A helical minibinder against a clover histone deacetylase interacting domain-containing protein

The surface covered by the binder was largely helical, with leucine, methionine and phenylalanine side chains interspersed among polar and charged ones. It belonged to a histone deacetylase interacting domain-containing protein from Trifolium subterraneum, and a 77-residue minibinder lay against it with two helices. All structures and binding effects described here were computed estimates and would need confirmation by experiment.

Target sequence: MKDSSNEMSQISLDQANMYLTEIKDAFKDDMGKFNEFLMSMRDFTTKRIDMVGLKSRVKELFKGHNQLLVKFNAFLPNEAEVEDEDEVSSRRQPVVNSEYAMKYVLNVKIKFRHNPQIYKSFVDIMKMYKNKDKSTEEVRQMVISLFEGHQDLVDGFMVFLG

Starting binder sequence: MDEEEAWAQLWFIFLAALKELLNEEKEELEEALSSSDGDSGEEAEAQAKFIEDFLEDFDEFEEMYEAYRILRELQNN

Co-folded model of the target and the binder:
Amino acid sequence: MKDSSNEMSQISLDQANMYLTEIKDAFKDDMGKFNEFLMSMRDFTTKRIDMVGLKSRVKELFKGHNQLLVKFNAFLPNEAEVEDEDEVSSRRQPVVNSEYAMKYVLNVKIKFRHNPQIYKSFVDIMKMYKNKDKSTEEVRQMVISLFEGHQDLVDGFMVFLG
Amino acid sequence: MDEEEAWAQLWFIFLAALKELLNEEKEELEEALSSSDGDSGEEAEAQAKFIEDFLEDFDEFEEMYEAYRILRELQNN
């Protein structure tokens, strides 16, 4: 019973392609602006900027293209959710959401940028869990061992295990 | 499915569409350069190079996304 997931992904992919093509066409005479859009997408994906930063950059880029801005905002989650990052006012209890999970992966990659084998090992351990080669407890022990000496990364991983 | 998980999925679908579009754009730019179209060849060459460099990041995005998804599965275990 997995066919509905694939159908939804294909429909969304086509709609995203149509919208992105519209953006490309709007900036075909200003490739610098198109490239700024691309860099904003990358910066958000890698968490160099947050949702507020992404919206600010896109609003500036799409001046004169109000319909593109409206479509971009409709693609994003509700505006009320932009405030879940309001400066660690709840830092005692980490919120495990998509942003937290992506930042954790980025932190591991950045921490070990000079020894990328450790980052690759972490990815492999995650794949072992996905492939059902290792249980949750086995993965926990492997991550503790892999990140020995980096208690911040160990503690951050334990948040996912609840 | 919670809203944050749905949002991340939609975002990475958007990135997948972007990858497809950028591959098409690169091919169009390279085709124009080969035909010696005479239309701002320096700008087209620079743009194709920028796109090529940007596309190299997509394997990294996909790897990061896979690790992220697995972390979310662990949370929901």

Each round introduced mutations into the reference, the best binder so far, and compared the variant with it. The starting design was the first reference.

The first round put histidine in place of Phe54, in the binder's second helix, and the variant was predicted to be far less able to bind. Phenylalanine had rested against the target's Leu38 and Arg42. A smaller, more polar ring may have suited the leucine poorly, but the variant could not be placed reliably on the target, so its contacts were unknown.

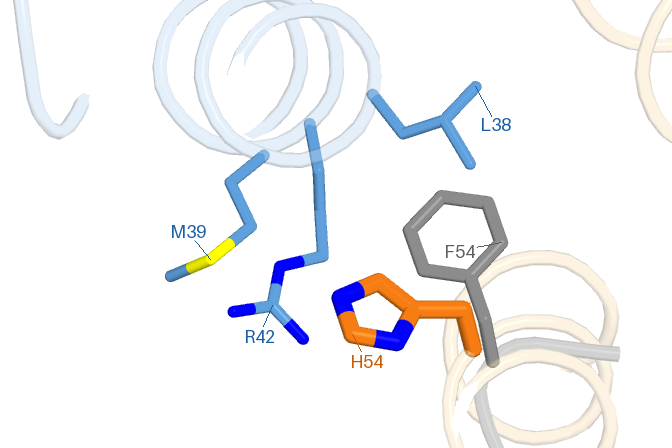
Histidine in place of Phe54 near target Leu38, Met39 and Arg42, with the old side chain gray, the new one orange and target residues blue. These views use one predicted model apiece and draw its polar contacts as dashes; the discussion ignores those that don't recur across predictions.

Valine in place of Trp7, with phenylalanine in place of Gln47, likely left complex formation about unaffected. In the first helix, tryptophan had reached the target's Phe44, Met51 and Pro77, while valine kept only the proline. Phe47, in the second helix, exchanged a hydrogen bond to target Asn35 for packing against that residue and Leu38. The binder's Trp11 picked up Met51, perhaps compensating. The reference stayed unchanged.

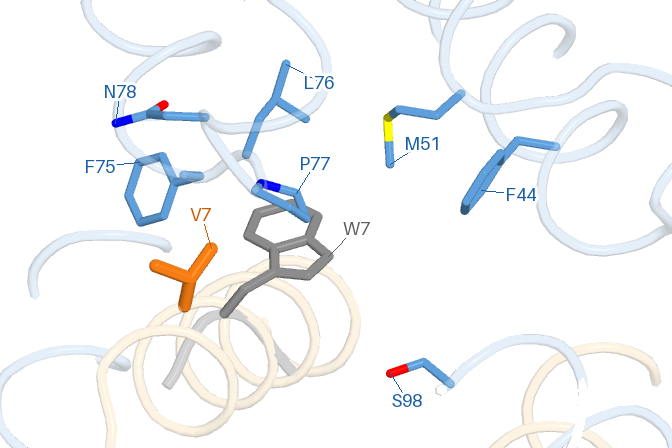
Valine in place of Trp7, with target residues including Phe44, Met51 and Pro77.

Isoleucine in place of Met64 and valine in place of Ala67 came next, and the predicted consequence was strengthened binding. On the second helix, Ile64 kept the target's Val105 and Leu106 and traded Met102 for Lys109. Alanine had touched only Val105, whereas Val67 also reached target Val123 and Met126. Fuller filling of this hydrophobic patch was a plausible explanation, although neither mutation was tested alone. This variant became the reference.

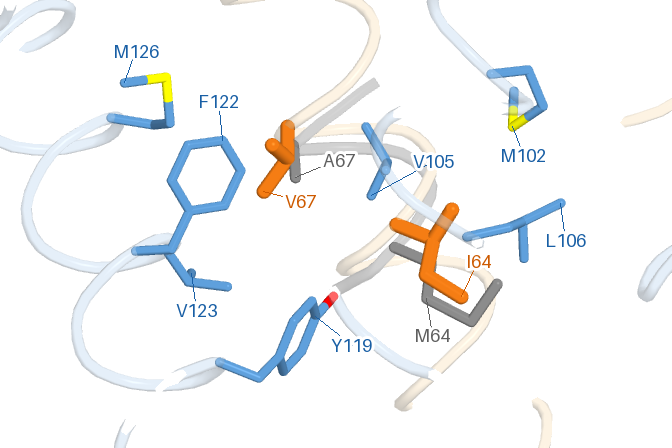
Isoleucine in place of Met64 and valine in place of Ala67, with target residues including Val105, Leu106, Val123 and Met126.

With tyrosine in place of Leu21 and leucine in place of Tyr68, the binder was expected to be less able to bind. Tyr21, in the first helix, left the target's Leu20 and Thr21 and met Phe34. Leu68 still lay on target Ala101 and Met102 but had no hydroxyl to hydrogen-bond with Ser98. Either loss could have mattered, and neither mutation was kept.

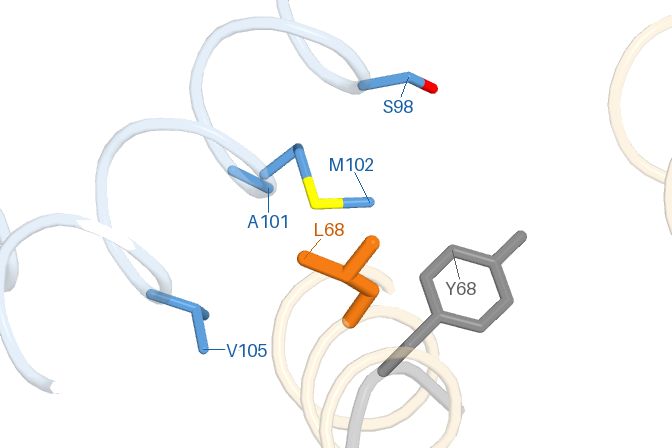
Leucine in place of Tyr68, with target Ser98, Ala101, Met102 and Val105.

Arginine in place of Gln47, together with valine in place of Ile70, likely disfavored complex formation. Arginine preserved the hydrogen bond to target Asn35 but lost Met31. Val70, late in the second helix, stayed on target Met126 and Lys130 while exchanging Lys127 for Tyr129. These modest shifts did not clearly explain the result, and the reference stood.

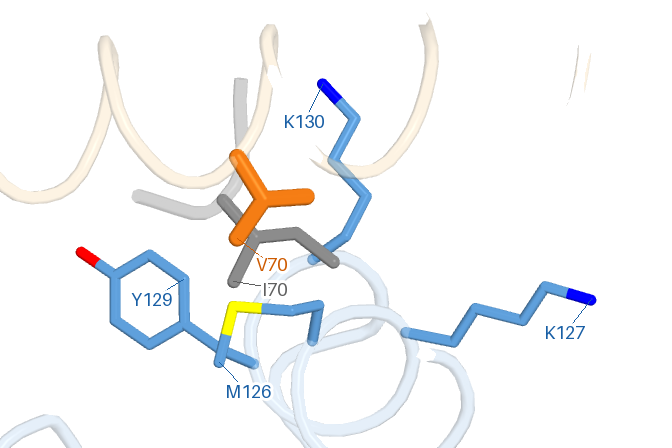
Valine in place of Ile70, with target Met126, Lys127, Tyr129 and Lys130.

For threonine in place of Phe14 and tryptophan in place of Leu21, both in the first helix, the computed consequence was greatly weakened binding. Phenylalanine had sat among the target's Ala16, Tyr19, Leu20, Phe37, Met41 and Phe75, whereas threonine only grazed Met41. Trp21 shifted toward target Phe34, and the binder's neighboring Leu22 lost its hold on Phe34 and Leu38. A polar group in a nonpolar hollow, crowding by tryptophan, or both may have been responsible.

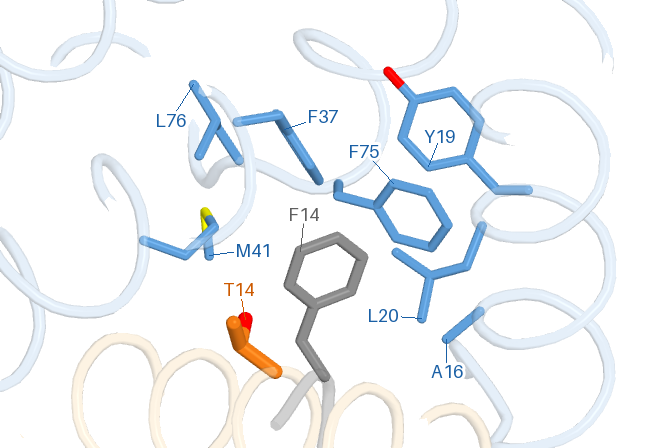
Threonine in place of Phe14, with target residues including Ala16, Leu20, Met41 and Phe75.

The variant with glutamine in place of Ile64 and isoleucine in place of Arg72 was thought to be less able to bind. Glutamine brought a polar amide to a hydrophobic patch and lost target Leu106. Arginine, near the end of the second helix, had hydrogen-bonded to the backbone of target Val96 and lain along Asn97, Ser98 and Ala101. Isoleucine touched only the alanine. Both mutations were dropped.

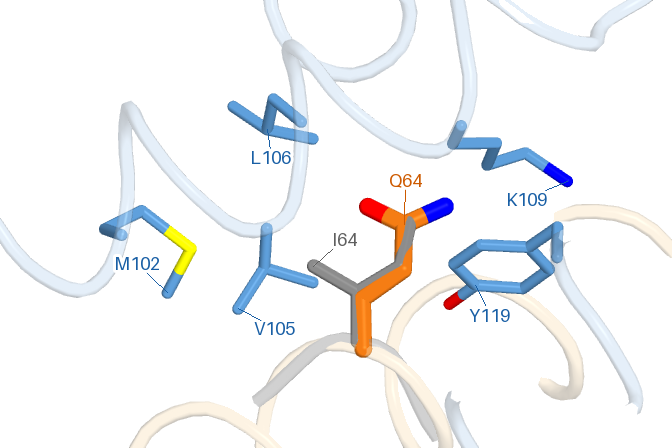
Glutamine in place of Ile64, with target residues including Val105, Leu106 and Lys109.

Leucine in place of Asp2 and tryptophan in place of Gln75, at opposite ends of the binder, likely disfavored complex formation. Asp2, in the opening loop, had only brushed target Ser98, and leucine found no lasting partner. Trp75 added packing on target Phe160 but lost glutamine's hydrogen bond to the Val96 backbone, possibly a poor exchange.

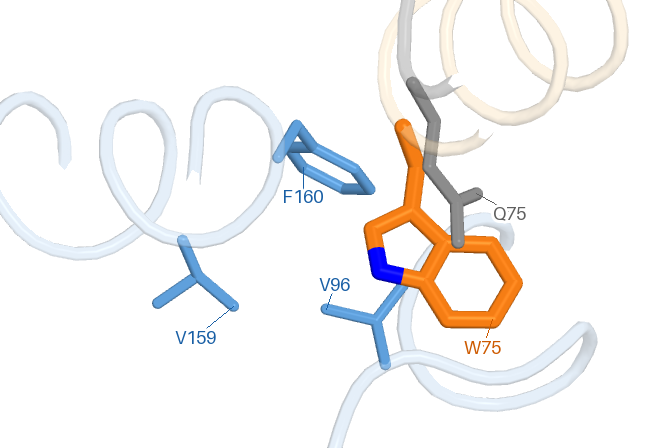
Tryptophan in place of Gln75, with target Val96, Val159 and Phe160.

Leucine in place of Arg72 was then tried alone, with weakened binding as the predicted consequence. It still packed on the target's Ser98 and Ala101 but lost Asn97 and the hydrogen bond to the Val96 backbone. This suggested that the target's loop was better served by a long hydrogen-bond donor than by hydrocarbon alone.

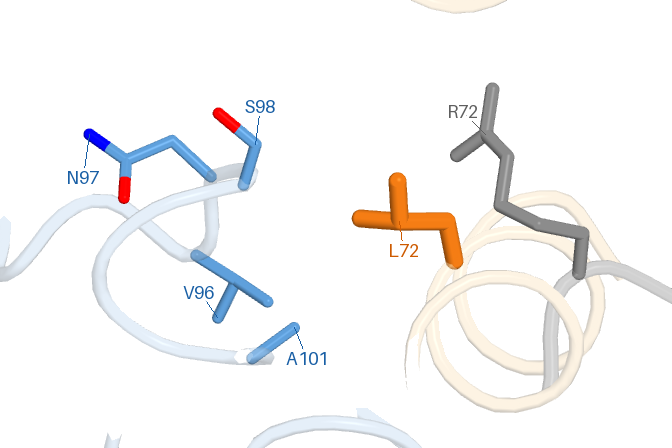
Leucine in place of Arg72, with target Val96, Asn97, Ser98 and Ala101.

Aspartate in place of Glu4, at the start of the first helix, was predicted to leave the binder better able to bind. Glutamate had hydrogen-bonded to target Asn97. Aspartate, shorter by a methylene, engaged Ser98 instead, through hydrogen bonds involving both backbone and side chain. The charge was unchanged, so the gain probably came from geometry, and it came despite a lost salt bridge between binder Glu60 and target Lys109. The variant became the reference.

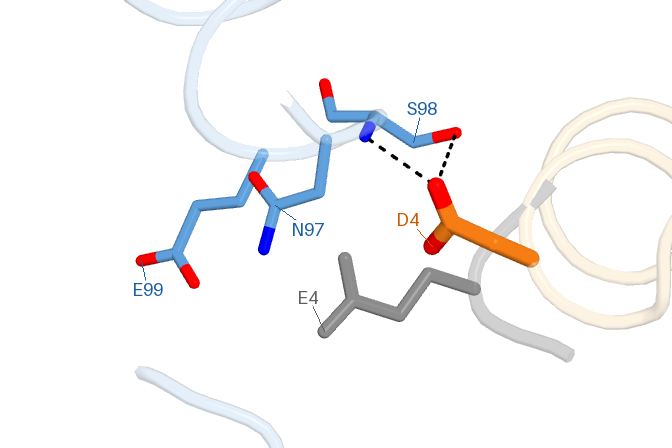
Aspartate in place of Glu4, with target Asn97, Ser98 and Glu99.

Alanine in place of Leu15, with valine in place of Leu21, likely disfavored complex formation strongly. Alanine no longer reached target Thr45, and the binder's Trp11 and Phe12 lost a hydrogen bond and packing, respectively, with that threonine. Val21 kept target Leu20 and Lys24 but swapped Thr21 for Asn17. Trimming both leucines may have loosened the first helix.

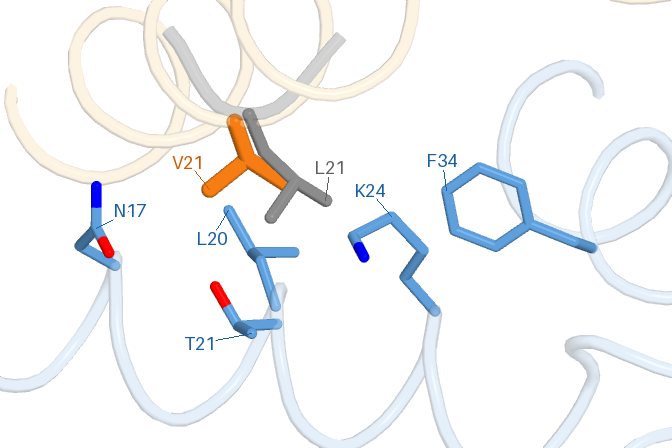
Valine in place of Leu21, with target residues including Asn17, Leu20, Thr21 and Lys24.

The expected consequence of serine in place of Phe50 and tyrosine in place of Leu71, both in the second helix, was weakened binding. Phenylalanine had covered the target's Asn35, Leu38 and Met39, a surface that the small, polar serine scarcely reached. Tyr71 gained a hydrogen bond to the backbone of target Phe160 but left Met126 and Phe157. The new bond apparently did not repay the combined loss of packing.

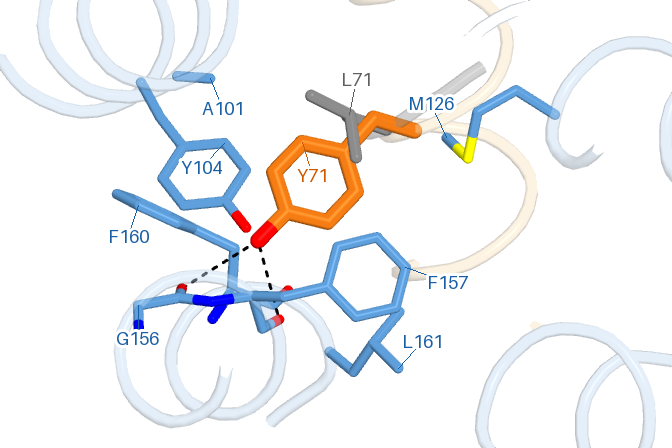
Tyrosine in place of Leu71, with target residues including Ala101, Met126, Phe157 and Phe160.

Isoleucine in place of Leu10 and leucine in place of Phe61 were thought to leave the binder less able to bind. In the first helix, Leu10 had packed on target Met8, while the branched isoleucine only skimmed Ser9 and Phe75. In the second, Leu61 kept target Thr45 but lost Arg42, whose long side chain can lie against an aromatic face. The reference was retained.

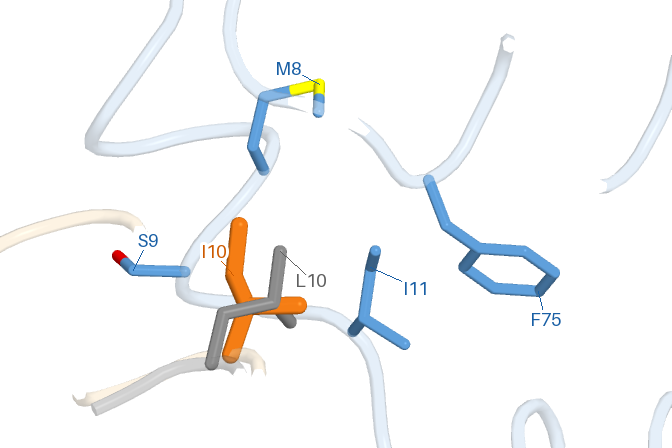
Isoleucine in place of Leu10, with target Met8, Ser9, Ile11 and Phe75.

Valine in place of Phe14, with alanine in place of Ile70, likely favored complex formation. Valine only lightly touched the target's Ala16, Leu20 and Met41, and Ala70 kept Met126 and Lys130 while losing Lys127. Binder Ile64 regained target Met102, but the contacts offered little to explain the improvement. Smaller side chains may have let the helices settle more comfortably. This variant became the reference, showing that the earlier threonine result could not be attributed simply to losing the ring.

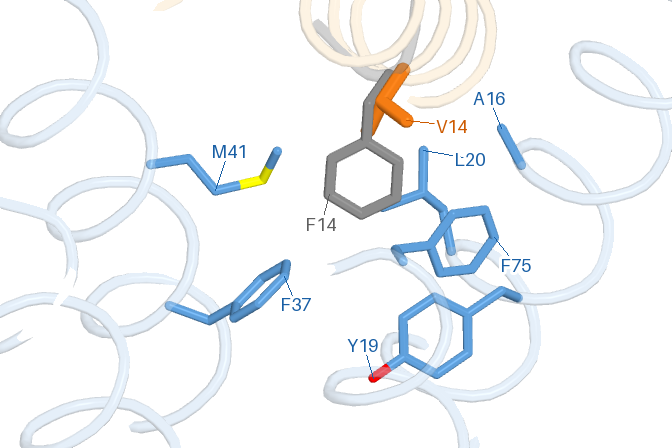
Valine in place of Phe14, with target residues including Ala16, Leu20, Met41 and Phe75.

Glycine in place of Tyr68 and isoleucine in place of Leu74 had the predicted consequence of much weaker binding. Glycine gave up the hydrogen bond to target Ser98 and nearly all of the ring's packing, and it also tends to destabilize helices. Ile74, near the second helix's end, kept target Tyr129 and gained Met126 but lost Thr136, Phe157 and Leu161, so branching may have mattered even at equal size.

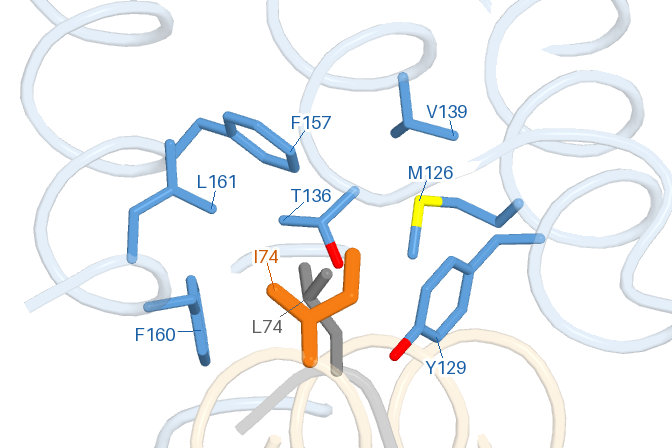
Isoleucine in place of Leu74, with target residues including Tyr129, Thr136, Phe157 and Leu161.

The variant carrying asparagine in place of Phe61 and serine in place of Arg72 was expected to be far less able to bind. Asparagine made only glancing contact with the target's Arg42, Thr45 and Thr46. Serine, although able to donate a hydrogen bond, was presumably too short to reach target Val96 and had no stable partner.

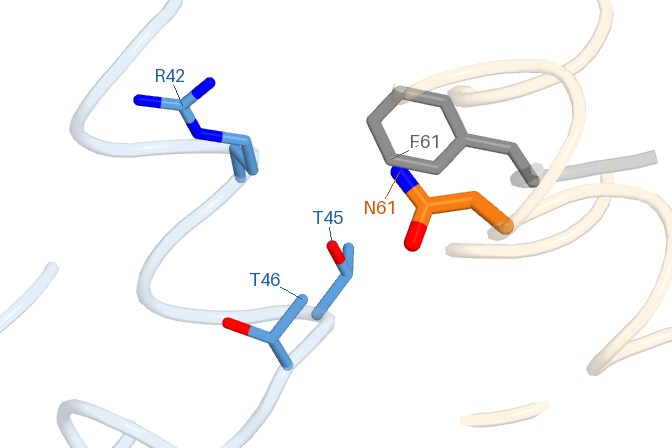
Asparagine in place of Phe61, with target Arg42, Thr45 and Thr46.

Lysine in place of Asp57 and glutamate in place of Tyr68 likely disfavored complex formation severely. Asp57, midway along the second helix, had formed a salt bridge with target Arg42, which lysine would be expected to repel. Glutamate would bring charge to the target's nonpolar Ala101 and Met102. No dependable arrangement of the complex emerged, so both explanations remained conjecture.

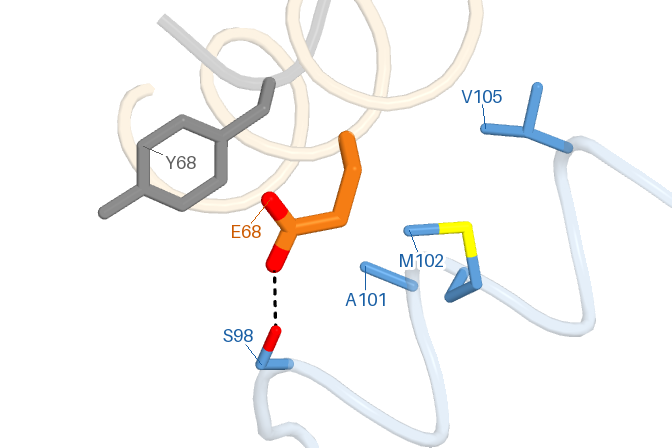
Glutamate in place of Tyr68, with target Ser98, Ala101, Met102 and Val105.

For tyrosine in place of Phe61 and leucine in place of Arg72, the modelled consequence was sharply weakened binding. Tyrosine kept target Thr45 but lost Arg42, and leucine again forfeited the bond to the Val96 backbone. Binder Asp4 also lost hydrogen bonds to target Ser98. The penalty exceeded that of Leu72 alone, hinting that the added hydroxyl was unwelcome, although the reference had changed in between.

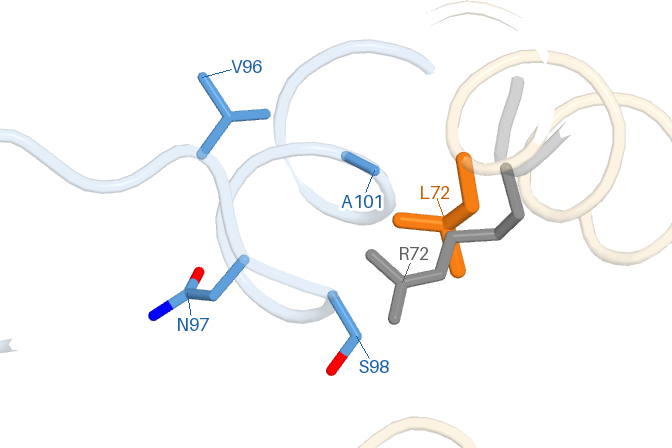
Leucine in place of Arg72, with target Val96, Asn97, Ser98 and Ala101.

The best design overall carried Asp4, Val14, Ile64, Val67 and Ala70. It was predicted to bind far better than the starting design, and its interface was modelled with confidence.

Final binder sequence: MDEDEAWAQLWFIVLAALKELLNEEKEELEEALSSSDGDSGEEAEAQAKFIEDFLEDFDEFEEIYEVYRALRELQNN

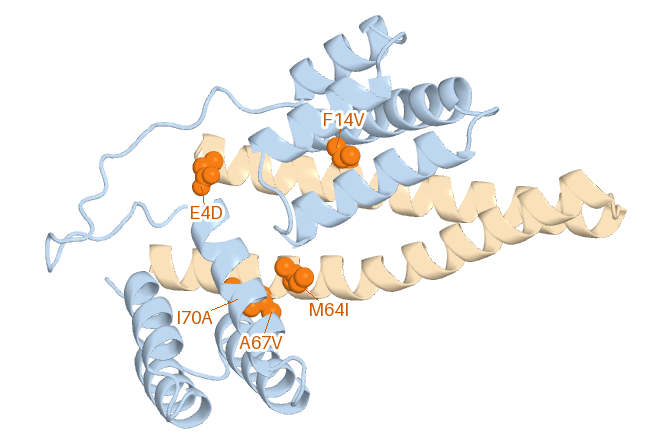
The final complex, with the target pale blue, the binder pale orange and side chains that differ from the start as orange spheres.

The predictions favored a hydrophobic interface held by well-placed polar groups. The clearest evidence, from single mutations, supported phenylalanine at binder position 54 against target Leu38 and Arg42, aspartate at 4 against Ser98, and arginine at 72 reaching the Val96 backbone. Paired mutations supported branched hydrophobic residues at 64 and 67, over the target's Val105, Leu106, Val123 and Met126, and the combination of small nonpolar residues at 14 and 70.

With less certainty, the predictions favored keeping the binder's leucines at 15, 21, 71 and 74 and its phenylalanines at 50 and 61 for packing, Tyr68 and Gln75 for hydrogen bonds to target Ser98 and Val96, and Asp57 opposite target Arg42. They disfavored variants that put polar or charged groups on the hydrophobic patches, placed a positive charge opposite Arg42, or traded hydrogen bonds to the target's Val96 loop for nonpolar bulk.